# Designing a nanobody against RsfS

A tryptophan offers its broad aromatic ring to a binder on the surface of RsfS, the ribosomal silencing factor of Shigella flexneri. Our binder is a 118-residue nanobody. All structures and binding effects here are model predictions, and experiments might show otherwise.

Target sequence: MQGKALQDFVIDKIDDLKGQDIIALDVQGKSSITDCMIICTGTSSRHVMSIADHVVQESRAAGLLPLGVEGENSADWIVVDLGDVIVHVMQEESRRLYELEKLWS

Starting nanobody: QGQLVESGGGLVQPGGSLRLSCADAGDIASTKILAWYRQAPGKERELVARIILNISPDYADFVKGRFTISRDNAKSTLYLQMNSLKPEDTAMYYCAREEGYNEDNAYWGQGTRVTVSA

Structure prediction before any mutation:
């Protein structure tokens, strides 16, 4: 599972747990490590962790092992690296502070 | 604020290697987005590499697999391993802590000079 199918899969899994403000950034030609970054907001540390864990577990069940997961200890911002897609699950405060979209604009 | 101190620059021949280091009193260890930038004489400063947390390192196209960014949070240190150096890599190299929209690249050091010449 790769490319657009992987994007749609990730968005669906975030949506399963009511992840908010989901956006997908096409970073082809702007990033050396991925094609797409998906960013969403969780309402609490528990919600952020639940969304990220759901993405991880459903990806494994679909036969795609995550390349890496970081940020789980504080859960204000968790990153899940799926190769073609990197997923950022963030609390609102972290989302507003970093404005990741600007790093690849 | 912790002062960022870059080191490891120097004069090398084409094809050589250098390892740049950037250290401070602890702020690197808690910073989520870290980067290396460079500025050649008469040119604008440009991103070399960025790392988010301990994964997802991202490199400028001109790096072409020659450089590796890494961090050691226990030592509050950011590294850039530079291999297969070319004369075009001659520049001042700066590390940066990238925090927040209004503080993008707000904290960086004085730089370390890299000169690649035959």
């Amino acid at each position: 599972m790769q490319g657009k199918a992987l994007q749609d899969f990730v968005i669906d899994k975030i949506d399963d747990l009511k992840g908010q403000d989901i956006i997908a950034l096409d970073v082809q030609g702007k990033s050396s490590i991925t094609d797409c970054m998906i960013i969403c907001t969780g309402t609490s540390s528990r919600h952020v962790m639940s969304i990220a864990d759901h993405v991880v577990q459903e990806s494994r069940a679909a036969g795609l092992l995550p390349l890496g997961v970081e940020g789980e200890n504080s859960a204000d911002w968790i990153v899940v690296d799926l190769g073609d897609v990197i997923v950022h699950v963030m609390q609102e405060e972290s989302r507003r502070l970093y404005e990741l979209e600007k790093l690849w604009s | 604020q912790g002062q960022l101190v870059e080191s490891g620059g120097g004069l090398v021949q084409p094809g050589g290697s250098l390892r740049l280091s950037c250290a401070d009193a602890g702020d690197i260890a808690s910073t989520k987005i870290l980067a290396w930038y460079r500025q050649a004489p008469g040119k604008e400063r440009e991103l070399v590499a960025r790392i988010i947390l301990n994964i997802s390192p991202d490199y400028a196209d001109f790096v072409k697999g020659r450089f590796t960014i890494s961090r050691d949070n226990a030592k509050s240190t950011l590294y850039l391993q530079m291999n297969s150096l070319k004369p075009e890599d001659t520049a001042m190299y700066y590390c940066a802590r990238e925090e927040g929209y209004n503080e993008d690249n707000a904290y960086w050091g004085q730089g370390t000079r890299v000169t690649v010449s035959a």

Numbering runs sequentially along each chain, without an antibody scheme. The target's tryptophan, Trp77, initially meets binder Lys32 and Ile33 from the CDR1 loop and Ile52 from CDR2. Each mutant is made from the best design so far, called the baseline.

## 1. E99V and N102S

Do E99V and N102S favour or disfavour complex formation? Neither: predicted binding is about the same, and the baseline stays. In CDR3, binder Glu99 only grazes target Tyr98, and binder Asn102 has no steady partner. The mutant cannot be placed reliably, so its contacts offer no explanation.

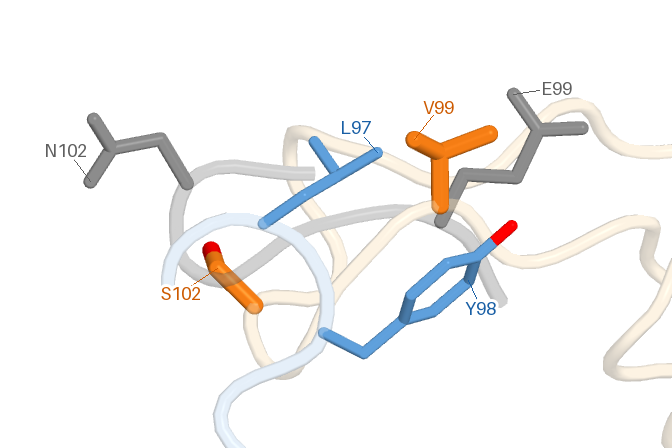
E99V and N102S, with old side chains in gray, new ones in orange, and target Leu97 and Tyr98 in blue. These views use one predicted model apiece and draw its polar contacts as dashes; some don't hold up in repeat predictions, and the text doesn't count them.

## 2. E98F and E99V

After E98F and E99V, does the binder attach better? Yes, slightly better in the prediction, and both changes carry forward. Binder Phe98 and Val99 skim target Tyr98 as the glutamates did, and the valine also brushes target Leu97. Shedding two negative charges near hydrophobic residues may help, though neither change is tested alone.

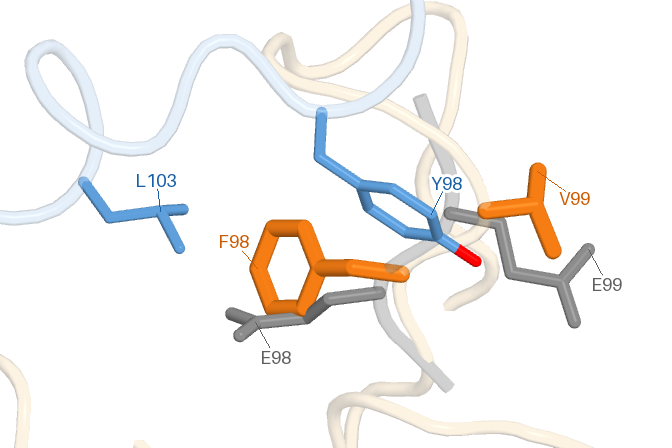
E98F and E99V with target Tyr98 and Leu103.

## 3. F98V

Does F98V give the target a stronger partner than the baseline? No, the computed partner is about equivalent, so Phe98 stays. Ring and branched side chain alike hardly reach target Tyr98, suggesting that this binder position has little need to be aromatic.

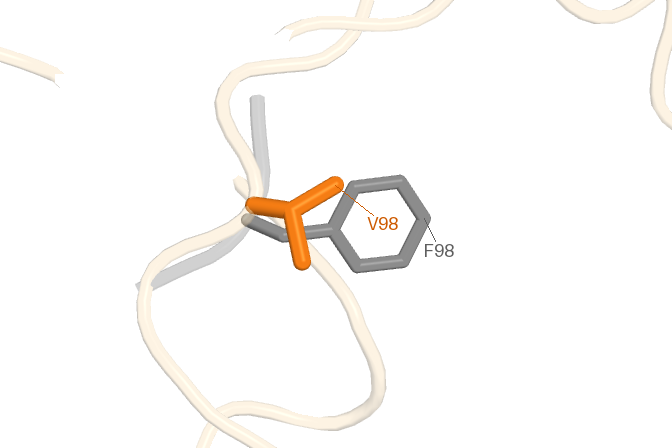
F98V, with no target residue close enough to draw.

## 4. I33T and V99F

Do I33T and V99F weaken the interaction? Yes, the predicted loss is large, and both are dropped. In the baseline, binder Ile33 rests against target Trp77 and Tyr98, while binder Val99 is peripheral. A smaller, polar threonine may suit those rings poorly, but the changes come together and the mutant's placement is uncertain.

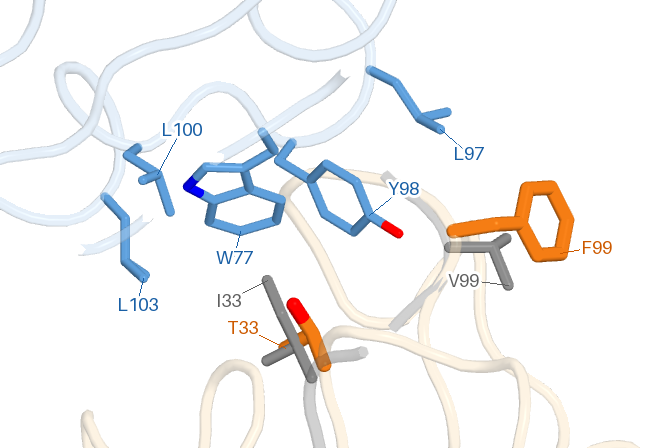
I33T and V99F with target Trp77, Leu97 and Tyr98.

## 5. L53F

Is complex formation favoured or disfavoured by L53F? Strongly favoured in the model, making this the new baseline. In CDR2, binder Leu53 lies against target Glu70 and Val79. Phenylalanine keeps both contacts and extends to target Gly71 and Trp77. Its broad, flat ring probably covers these strands more fully while giving the tryptophan an aromatic neighbour.

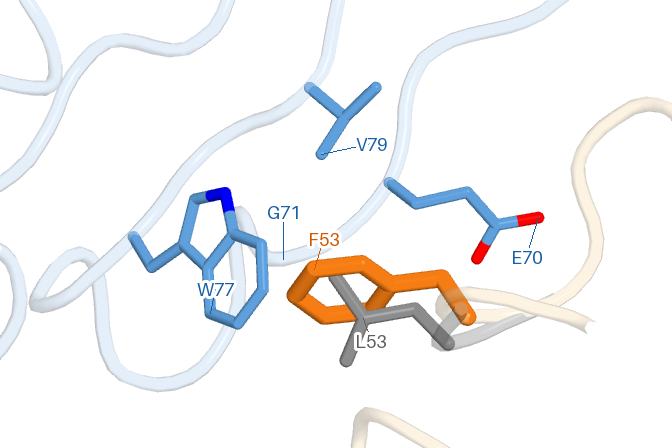
L53F with target Glu70, Gly71, Trp77 and Val79.

## 6. D58E

Does the binder attach better after D58E? No, the prediction is that it probably attaches less well, so Asp58 stays. This CDR2 aspartate hydrogen-bonds to target Ser32 and Trp104. Glutamate bonds to target Ser31 and Ser32 but lets go of Trp104, as does binder Ile52. The extra methylene may nudge the neighbouring residues out of place.

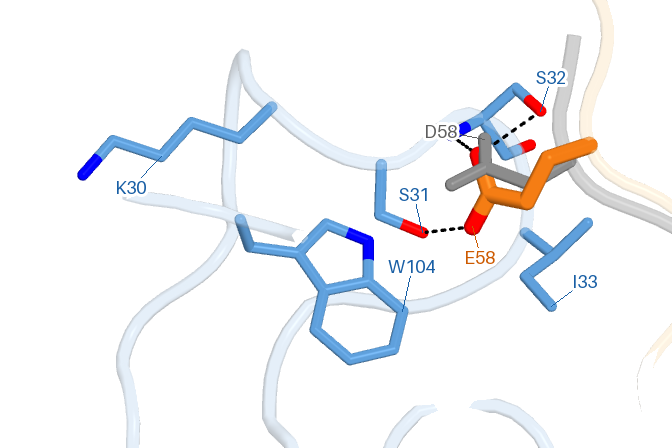
D58E with target Ser31, Ser32, Ile33 and Trp104.

## 7. V99F and Y101V

Do V99F and Y101V make a stronger partner? No, a comparable one by prediction, and neither is kept. Binder Tyr101 lies against target Tyr98, Glu99 and Lys102. Valine retains these and adds target Leu103, but loses a backbone hydrogen bond to target Leu97, perhaps an even trade. Binder Phe99 remains peripheral, and its tolerance here points toward I33T as the trouble in mutant 4.

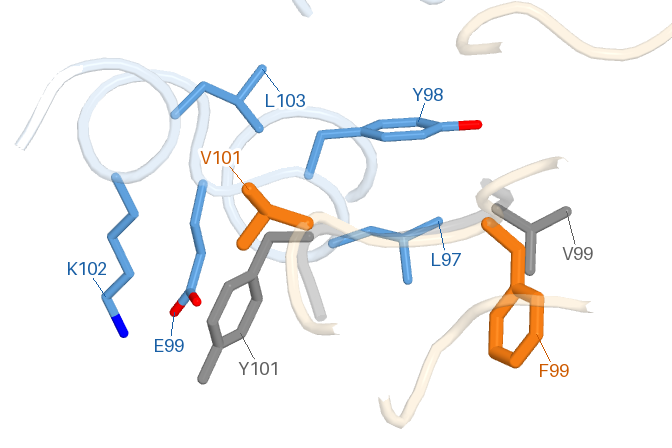
V99F and Y101V with target Leu97, Tyr98, Glu99, Lys102 and Leu103.

## 8. T31V and S56L

Is the interaction weakened by T31V and S56L? Yes, modelled binding weakens, and the baseline stands. Binder position 31 has no steady contact either way. In CDR2, Ser56 touches target Ile33, while leucine also reaches target Met37 and Trp104. Binder Asp58 meanwhile loses its hydrogen bonds to target Ser32. These mixed shifts do not clearly explain the decline or show which change causes it.

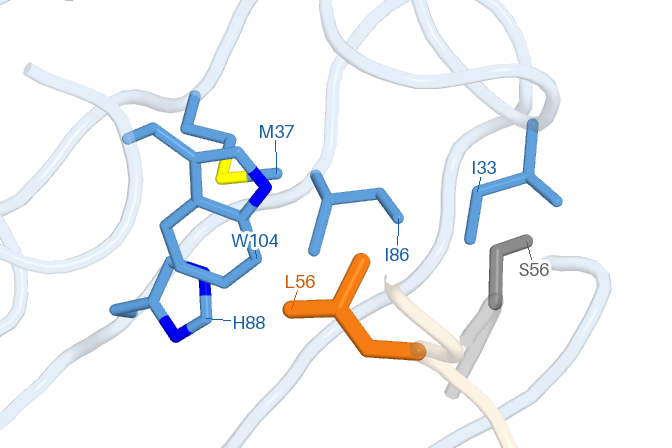
S56L with target Ile33, Met37 and Trp104, the old binder overlaid on the new pose.

## 9. I52V

Does I52V favour or disfavour the complex? Neither: computed formation is essentially unaffected, and Ile52 stays. The shorter valine keeps target Trp77 but loses target Trp104, which binder Arg50 and Asp58 now lean against. They may compensate for the missing carbon.

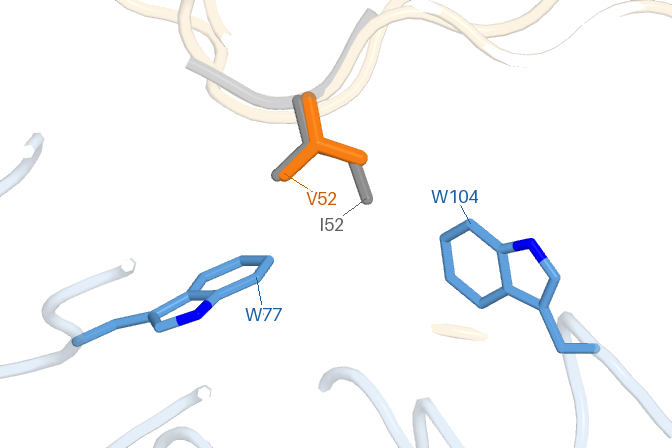
I52V with target Trp77 and Trp104.

## 10. F53L and F98E

With F53L and F98E, does the binder attach better? No, it is predicted to attach far less well, and both reversions are discarded. Binder Leu53 gives up target Gly71 and Trp77, while binder position 98 stays marginal. Given mutant 5, losing the ring at 53 is probably the main cost.

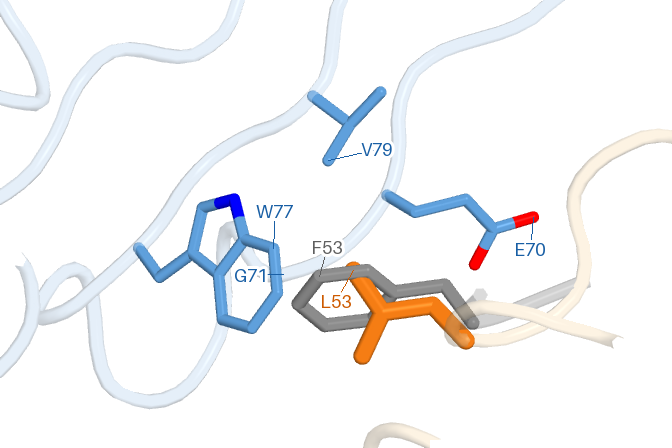
F53L with target Glu70, Gly71, Trp77 and Val79.

## 11. V99L and Y101F

Does the target gain a stronger partner from V99L and Y101F? No, a similar one is expected, so the baseline holds. Binder Leu99 stays at the fringe. Binder Phe101 keeps the backbone bond to target Leu97 and trades target Tyr98 for Leu103, suggesting that the binder's tyrosine hydroxyl is dispensable.

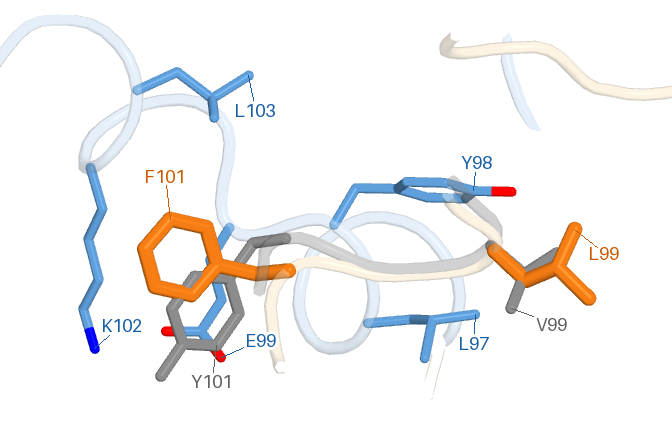
V99L and Y101F with target Leu97, Tyr98, Glu99, Lys102 and Leu103.

## 12. S56I and N102S

Do S56I and N102S weaken the interaction? No, the predicted interaction tightens greatly, and both join the baseline. Where binder Ser56 meets only target Ile33, isoleucine also reaches Met37 and Ile86. Binder position 102 still has no steady partner, so covering this hydrophobic patch is the likelier cause, though it is not isolated.

Binder Asp58 loses its bonds to target Ser32 here too, so that loss alone cannot explain mutant 8. Shape may matter: isoleucine branches nearer the backbone and meets target Ile86, whereas leucine meets Trp104.

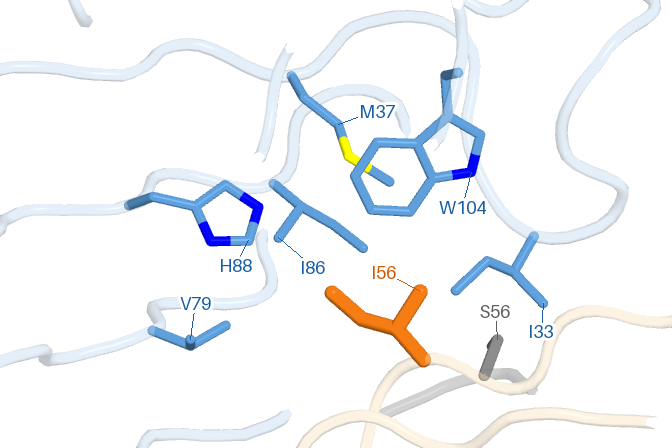
S56I with target Ile33, Met37 and Ile86, the old binder overlaid on the new pose.

## 13. F53L and I56S

Is complex formation favoured or disfavoured by F53L and I56S? Heavily disfavoured in the prediction, so neither is kept. Binder Leu53 holds only target Glu70, and binder Ser56 scarcely reaches target Ile33 and Asp81. Uncovering both hydrophobic patches plausibly explains the loss, though their shares cannot be separated.

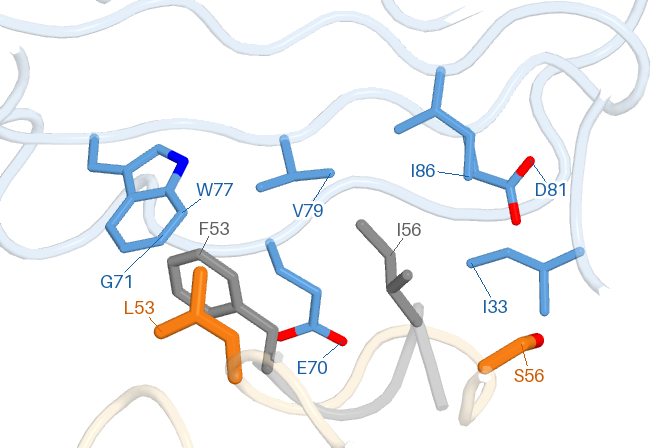
F53L and I56S with target Ile33, Glu70, Trp77, Val79 and Ile86.

## 14. K32R and Y101F

Does the binder attach better after K32R and Y101F? No, less well as modelled, and the baseline remains. Binder Arg32 keeps lysine's salt bridge to target Asp76 and adds a hydrogen bond to target Ser74, but loses target Tyr98. Binder Phe101 preserves the tyrosine's contacts and is tolerated in mutant 11, so suspicion falls on the bulkier arginine.

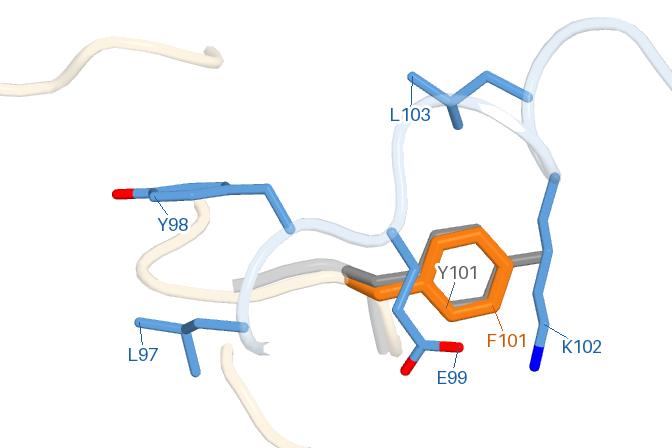
Y101F with target Leu97, Tyr98, Glu99, Lys102 and Leu103.

## 15. K32L

Does K32L weaken the interaction? Yes, predicted binding falls sharply, and Lys32 stays. Leucine still lies against target Trp77 and Tyr98 but cannot form the salt bridge to target Asp76. Binder Ile55 and Ile56 also lose some packing. Lysine seems to do two jobs, laying its carbon chain against the rings and pairing its charged tip with the aspartate.

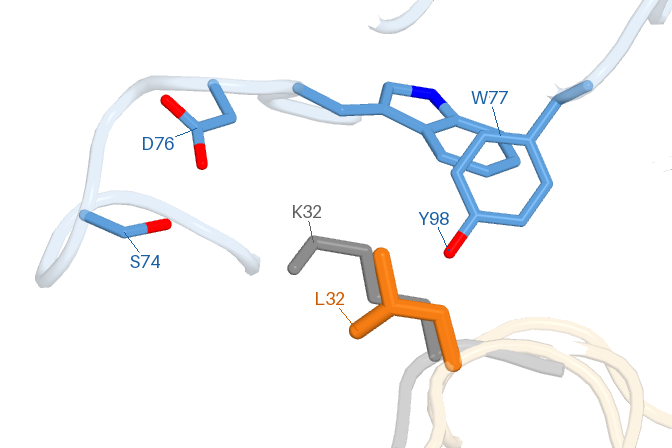
K32L with target Ser74, Asp76, Trp77 and Tyr98.

## The resulting design

The best design is mutant 12, which carries L53F, S56I, E98F, E99V and N102S. It is predicted to bind far better than the starting nanobody, with a confidently modelled interface.

Final sequence: QGQLVESGGGLVQPGGSLRLSCADAGDIASTKILAWYRQAPGKERELVARIIFNIIPDYADFVKGRFTISRDNAKSTLYLQMNSLKPEDTAMYYCARFVGYSEDNAYWGQGTRVTVSA

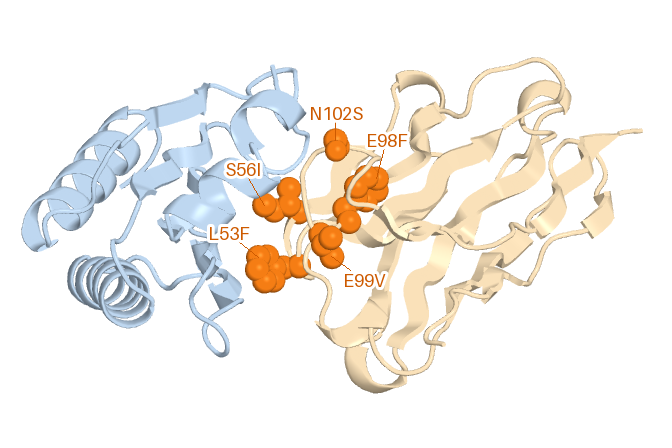
The final complex, with the target pale blue, the binder pale orange and side chains that differ from the start as orange spheres.

## What does RsfS want from a binder?

The predictions favour a closely fitted hydrophobic CDR2: an aromatic ring at binder position 53 against target Glu70, Gly71, Trp77 and Val79, and probably isoleucine at 56 against target Ile33, Met37 and Ile86. In CDR1 they favour Lys32 paired with target Asp76, and apparently a hydrophobic residue at 33 beside target Trp77 and Tyr98.

Elsewhere the modelled binder is more forgiving. Position 101 makes broad contact yet accepts tyrosine, phenylalanine or valine, 52 accepts isoleucine or valine, and 98 and 99 tolerate different nonpolar side chains.

The predictions argue against removing the charge at binder position 32, shrinking 53 to leucine or returning 56 to serine. With less certainty, they also discourage arginine at 32, threonine at 33, glutamate at 58, and leucine at 56 combined with valine at 31.